The target was a helix-turn-helix domain-containing protein from Alphaproteobacteria.

Target sequence: MDLSDQAQHARKLPTREAATYLGIGASTLNKLRIFGGGPKFISIGTRVVYDPRDLDAWCAGKKRSSTSDVASAKEAA

Starting minibinder sequence: SIAKAIAQILKEIPTLDFDKPKPGIGKAIAAFSVKDLKLVIRATKKAIKKTKRDIKKARGDKRKERRLKRNLSDFKLFLVVVKRKYAEKKAAQ

In silico complex, binder last:
């Protein structure tokens, strides 16, 4: 286990930073939150934040499913 | 009815504020059966075709054309999401 992974799970990321972490557009991440199929998120009032561990889990699931799903979501945005 | 629910979802998509957290469309899609998801796919494809026709009709109106192109992009992403959910549920049968 990488020590940087331990440090990252201590801080939740707002949508913009989560999108950068994933390598996708922030608008695409927001749309996936509404449409479904995106990473787990935490709603605090009107704010949305992401746990880096949930972002990593979402990416791992995409690797097992298909890399084309991630590319399709980016392309459609 | 399912047809009415699908129509309402597609009518709502152009009006969404994607910056705000909402319960909604994703939860509904996750709950739909394989049969219902096929209906959503079909209806979304029709909405895409209609939006493409509306873009052609809006030639010369830059503001309307930009809005319709955003709607088209949103419907295309929604179609990707629904097709993926359909495939997941069909594989689980």
């Amino acid at each position: 286990m990488d020590l940087s992974d331990q440090a990252q799970h201590a801080r939740k990321l707002p949508t913009r930073e989560a999108a950068t972490y994933l390598g996708i557009g922030a608008s695409t991440l927001n749309k996936l939150r509404i449409f479904g199929g995106g990473p787990k998120f935490i709603s605090i009032g009107t704010r949305v934040v992401y746990d880096p561990r949930d972002l990593d889990a979402w990416c791992a699931g995409k690797k097992r499913s298909s890399t084309s799903d991630v590319a399709s979501a980016k392309e459609a945005a | 009815s399912i047809a009415k629910a699908i129509a309402q979802i597609l009518k709502e998509i152009p009006t969404l504020d994607f910056d705000k957290p909402k319960p909604g469309i994703g939860k509904a899609i996750a709950a739909f059966s394989v049969k219902d998801l096929k209906l959503v796919i079909r209806a979304t494809k029709k909405a895409i075709k209609k939006t493409k026709r509306d873009i052609k009709k809006a030639r010369g109106d830059k503001r309307k054309e930009r809005r319709l192109k955003r709607n088209l992009s949103d419907f295309k992403l929604f179609l990707v999401v629904v097709k993926r959910k359909y495939a997941e549920k069909k594989a689980a049968q």

All structures and binding changes described here were predicted by computation, not observed experimentally.

## Mutant 1: G26->V

G26, in binder helix 2, formed a backbone-to-backbone hydrogen bond with target I34. When G26->V was modeled, it appeared to impair binding. Valine packed against I34 and new contacts arose elsewhere, but the hydrogen bond was lost, possibly because the branched side chain held the backbones apart. The starting design remained the template.

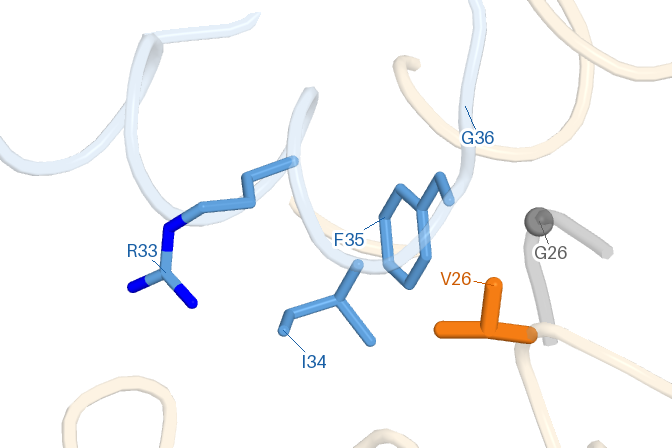
G26->V near target R33, I34, F35 and G36, with the old residue in gray, the new one in orange and target residues in blue. In every panel, a dashed line is a polar contact in that particular model; the text counts only contacts that most of the models share.

## Mutant 2: K20->E, L77->E

Binder loop residue K20 grazed target R33 and I34, while L77 in helix 4 rested against target K31 and F35. Under K20->E and L77->E, predicted affinity went down. No reliable binding pose emerged, and the pair was dropped. A carboxylate beside the F35 ring was plausibly unfavorable, although neither substitution was tested alone.

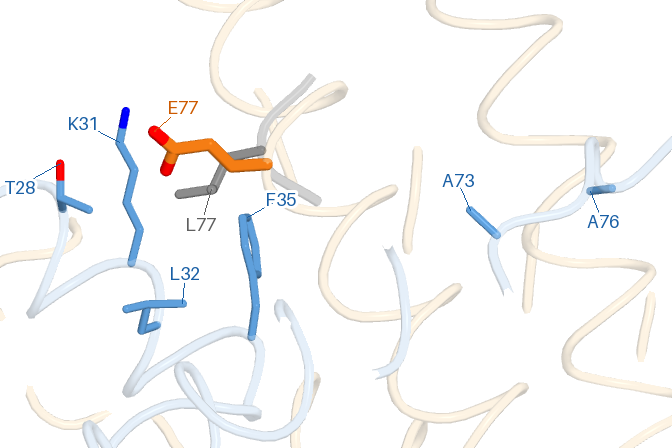
L77->E with target residues including K31, L32 and F35.

## Mutant 3: P21->N

P21, in the binder loop, made only marginal contact with target R33 and T46. In the calculation, P21->N appeared to boost binding. Asparagine formed a hydrogen bond with S43 on a target strand, an interaction unavailable to the proline side chain and a likely source of the gain. This mutant became the template.

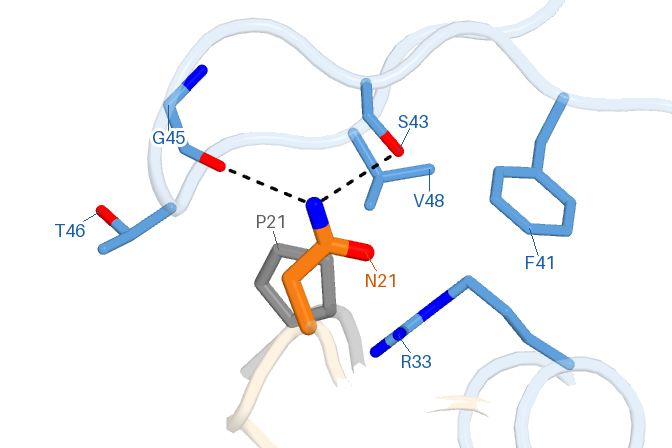
P21->N with target residues including R33, S43, G45 and T46.

## Mutant 4: K22->G, I29->N

Binder loop residue K22 brushed target R33 and I34, and I29 in helix 2 had no consistent target contact. With K22->G and I29->N introduced, predicted affinity fell sharply. The binder could not be placed reliably, and the template was retained. The sparse original contacts did not explain the loss, which may have reflected a more flexible loop or disturbed packing within the binder.

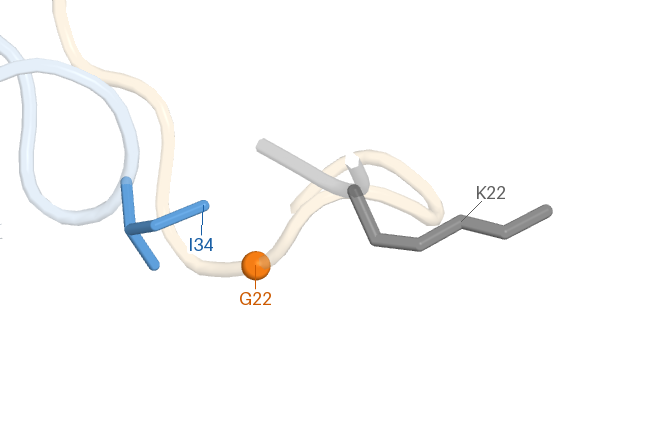
K22->G near target I34, with the mutant superimposed on the template's pose.

## Mutant 5: L16->H, N21->P, K22->M

In the binder loop, L16 lightly touched target I34 and F35, N21 hydrogen-bonded to target S43, and K22 skimmed target R33 and I34. With L16->H, N21->P and K22->M, computed affinity dropped steeply. H16 packed against I34, but P21 and M22 made only glancing contacts, and binder V81 left target G36. Loss of the S43 bond probably contributed, consistent with mutant 3. None of the substitutions was kept.

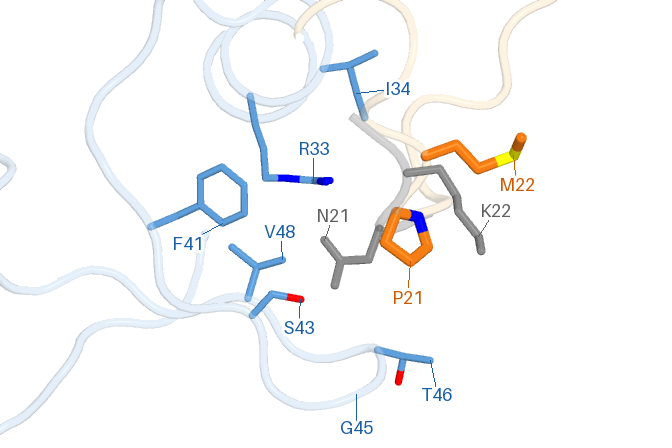
N21->P and K22->M with target residues including R33, I34 and S43.

## Mutant 6: V81->S

V81, in binder helix 4, lay against target F35 and G36. Introducing V81->S decreased the predicted affinity. Serine still touched F35 and hydrogen-bonded to the G36 backbone, while binder D19 lost its bond to target N30. The new polar contact apparently did not make up for valine's nonpolar surface, and V81 was retained.

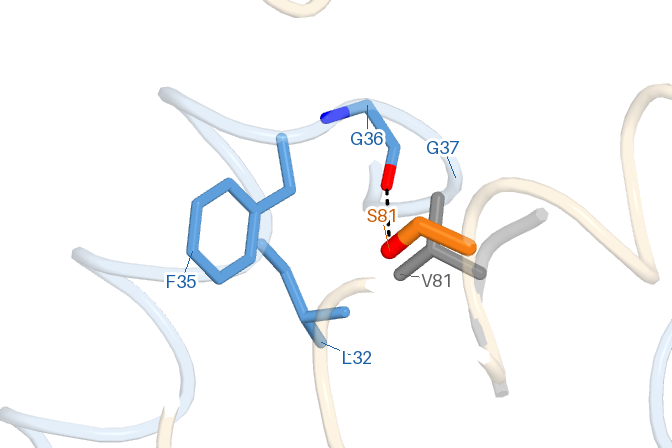
V81->S beside target L32, F35, G36 and G37.

## Mutant 7: D19->K, R84->W

Binder loop residue D19 hydrogen-bonded to target N30, and R84 in helix 4 sat near the similarly charged target K62. Modeled together, D19->K and R84->W appeared to enhance binding. K19 only grazed target N30 and R33, whereas W84 packed against target L32, G37 and K62. Exchanging charge repulsion for broad aromatic packing was a likely explanation, though the substitutions were not separated. Both entered the template.

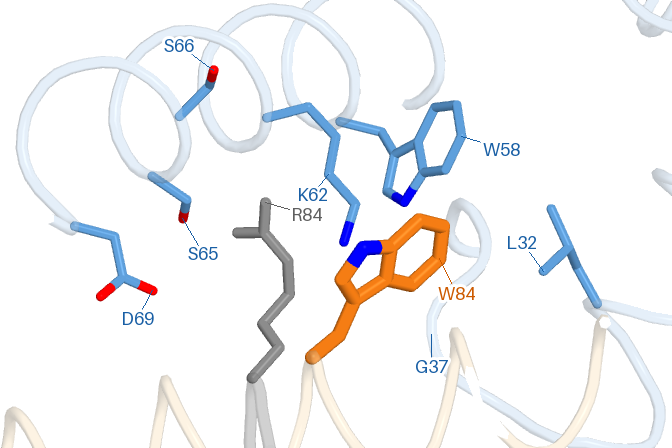
R84->W with target residues including L32, G37, W58 and K62.

## Mutant 8: K22->E, L77->S, F78->R

Binder K22 made slight contact with target I34. In helix 4, L77 and F78 both pressed against target F35, and L77 also met target K31. Under K22->E, L77->S and F78->R, modeled affinity went down markedly. No dependable pose was obtained, perhaps because a small polar residue and a charged one could not shelter the F35 ring. The template was unchanged.

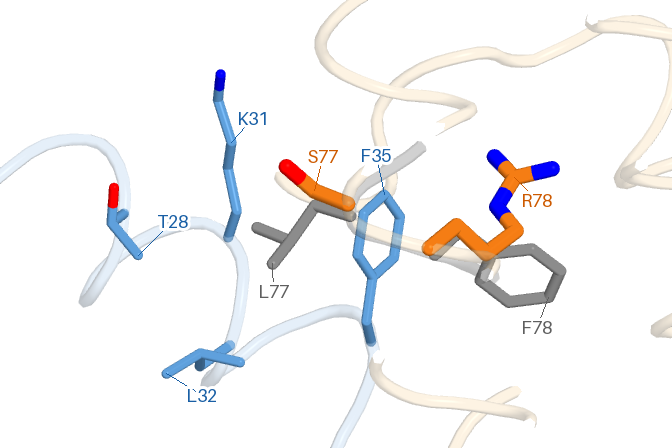
L77->S and F78->R near target T28, K31, L32 and F35, with the mutant superimposed on the template's pose.

## Mutant 9: F78->H, V81->I, A87->F

In binder helix 4, F78 contacted target F35, V81 contacted target F35 and G36, and A87 had no persistent target partner. According to the prediction, F78->H, V81->I and A87->F severely compromised binding. The arrangement of the complex was uncertain, so the cause could not be traced, although added polarity or crowding around F35 was plausible. The set was discarded.

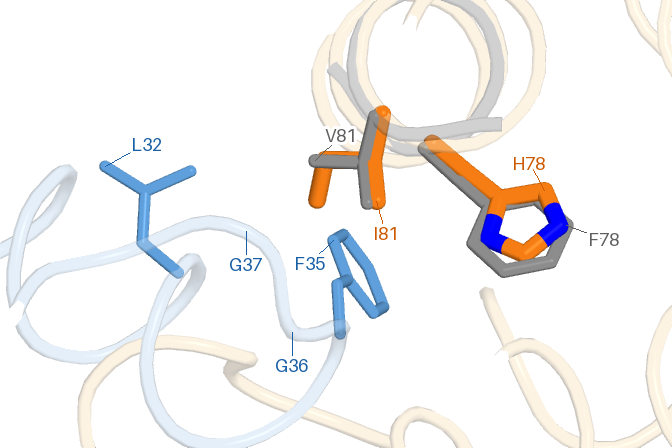
F78->H and V81->I near target L32, F35, G36 and G37, with the mutant superimposed on the template's pose.

## Mutant 10: D74->N

D74, in binder helix 4, formed a salt bridge with target K31. With D74->N introduced, predicted affinity held roughly steady. Asparagine hydrogen-bonded to K31 and packed against it, suggesting that a neutral acceptor served this lysine about as well as a negative charge. The template kept D74.

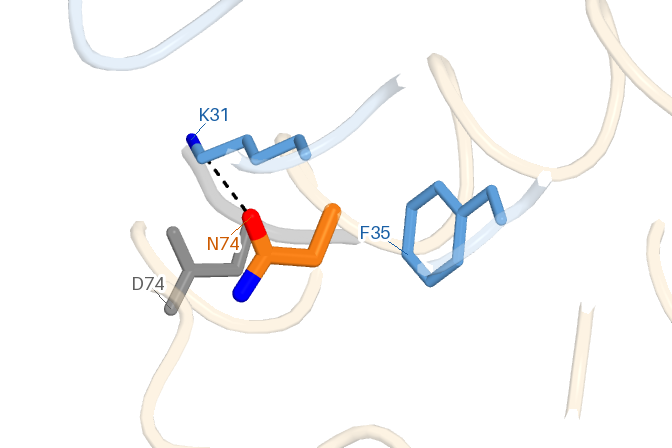
D74->N beside target K31 and F35.

## Mutant 11: F18->Y, I25->Y, D74->N

Binder loop residue F18 lay against target N30, K31, I34 and F35 and made a backbone hydrogen bond to R33. In the binder helices, I25 touched target F35 and D74 paired with target K31. With F18->Y, I25->Y and D74->N, computed affinity rose, and all three entered the template.

Y18 preserved the earlier contacts except that with N30, and N74 hydrogen-bonded to K31. Y25 packed against I34 and F35 and bonded to the I34 backbone, as binder G26 no longer did. Binder N21 gained packing with target T46 and hydrogen bonds to the backbones of G45 and R47. Because D74->N alone had been neutral, one or both tyrosines probably contributed, perhaps by seating the loop more closely.

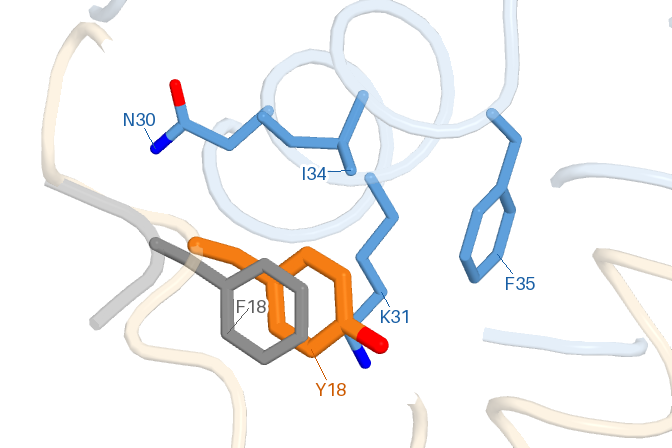
F18->Y beside target N30, K31, I34 and F35.

## Mutant 12: Y18->L, K20->I, Y25->A

Binder Y18 and Y25 both covered target I34 and F35, and the backbones of Y18 and K20 bonded to target R33. Introducing Y18->L, K20->I and Y25->A greatly decreased the predicted affinity. L18 touched target N30, K31 and I34 but not F35, I20 had no stable contact, and A25 scarcely reached the target. Binder N21 also lost its bonds to target S43 and G45. Removing both rings may have unseated the loop. The template was retained.

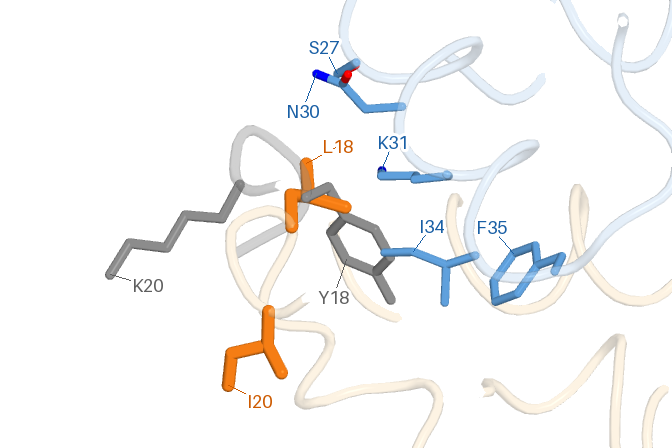
Y18->L and K20->I with target residues including N30, K31, I34 and F35.

## Mutant 13: V80->I

V80, in binder helix 4, rested on target S72. When V80->I was modeled, it appeared to leave binding essentially unaffected. Isoleucine made no lasting target contact, binder S73 lost its bonds to the backbones of target A76 and A77, and binder L77 left target A73. These contacts near the target's C-terminus therefore seemed to contribute little. V80 was kept.

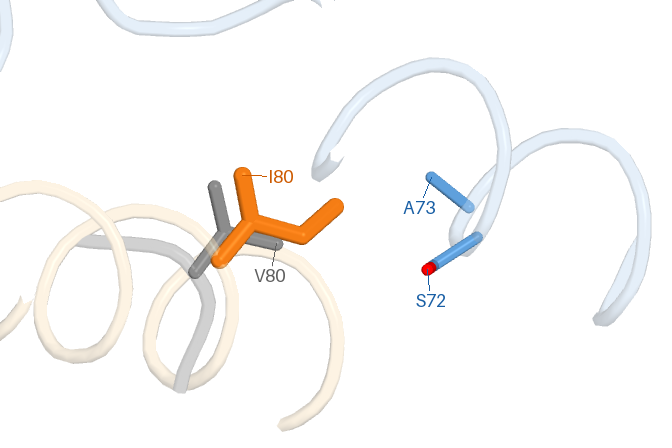
V80->I beside target S72 and A73.

## Mutant 14: N21->T, Y25->V, W84->H

Binder N21 hydrogen-bonded to target S43, G45 and R47, and Y25 covered target I34 and F35. Binder W84 sat among target L32, G37, W58, K62, D69 and A73, with a hydrogen bond to D69. Under N21->T, Y25->V and W84->H, predicted affinity went down substantially. T21 engaged target R33 and I34 instead, V25 touched only I34, and H84 had no consistent contact. The smaller side chains probably weakened several parts of the interface at once, and none was adopted.

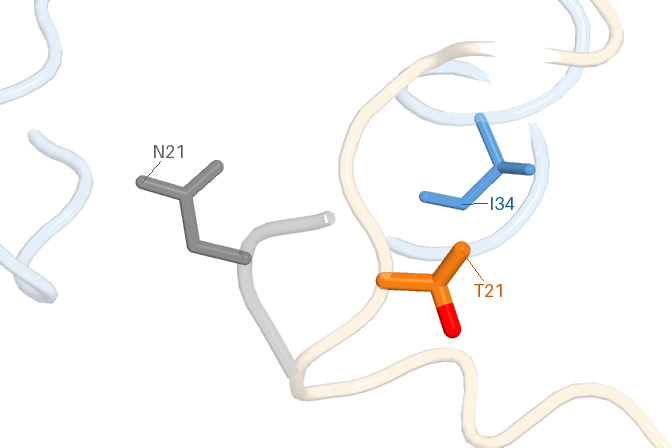
N21->T near target I34, with the template binder superimposed on the mutant's pose.

## Mutant 15: K19->V, Y25->H, W84->R

Binder K19 lightly touched target N30 and R33, Y25 lay over target I34 and F35, and W84 occupied the site around target W58 and K62. In the calculation, K19->V, Y25->H and W84->R appeared to compromise binding severely. No trustworthy pose resulted. Arginine may have restored the repulsion with K62 while giving up aromatic packing, but its effect was not isolated. The template was unchanged.

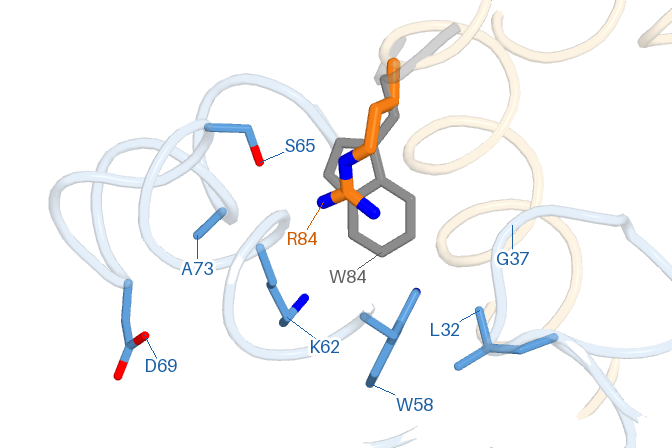
W84->R with target residues including L32, W58, K62 and D69.

## Mutant 16: Y18->A

Binder Y18 packed against target K31, I34 and F35, and its backbone bonded to target R33. With Y18->A introduced, predicted affinity fell sharply. Alanine only grazed I34, binder K20 lost its bond to R33, and binder N21 lost contacts with target T46 and R47. New packing by binder L16 did not compensate. The ring thus appeared both to cover the target and to position the neighboring loop, and Y18 was retained.

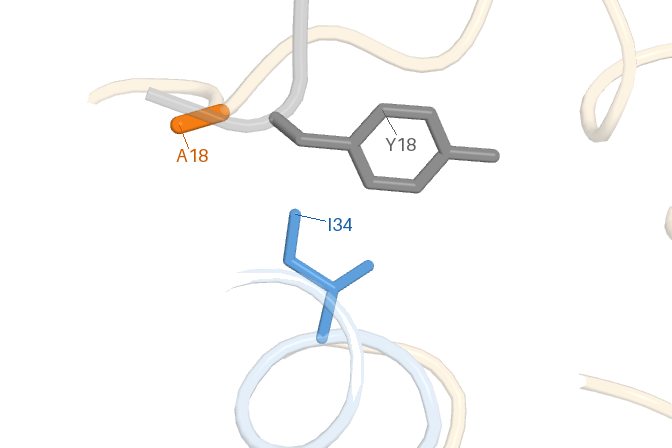
Y18->A near target I34, with the template binder superimposed on the mutant's pose.

## Final design and target preferences

Mutant 11 was the best design overall and was predicted to bind far better than the starting minibinder. It carried F18->Y, D19->K, P21->N, I25->Y, D74->N and R84->W.

Final sequence: SIAKAIAQILKEIPTLDYKKNKPGYGKAIAAFSVKDLKLVIRATKKAIKKTKRDIKKARGDKRKERRLKRNLSNFKLFLVVVKWKYAEKKAAQ

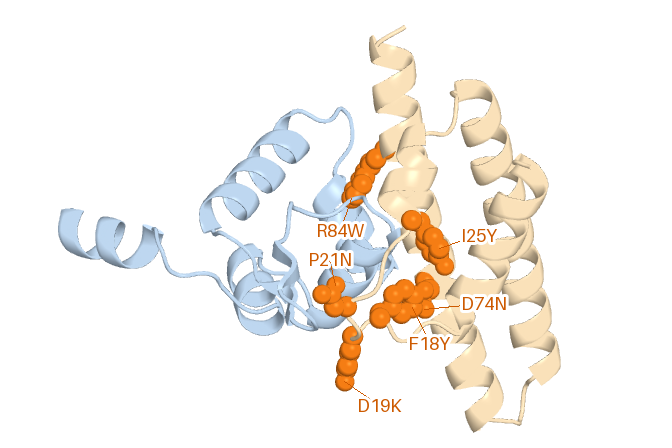
The final complex, with the target in pale blue, the binder in pale orange and side chains that differ from the start as orange spheres.

The predictions favored a nonpolar enclosure around target I34 and F35, built from aromatic rings at binder positions 18 and 25 together with I13, L77, F78 and V81. Single substitutions supported the need for bulk at 18 and a nonpolar side chain at 81, whereas the evidence for 25, 77 and 78 came from combined changes, and I13 was never varied.

Around this center, the predictions favored asparagine at binder position 21, hydrogen-bonding to target S43 and the nearby backbone. Tryptophan at 84 appeared to suit the site formed by target L32, W58 and K62, although it was never tested alone. Position 74 accepted aspartate or asparagine opposite target K31, and position 80 accepted valine or isoleucine.

The predictions disfavored valine in place of binder G26, and designs that shrank the aromatic residues, placed a positive charge near target K62, or put polar or charged side chains at binder positions 77, 78 or 81 beside target F35.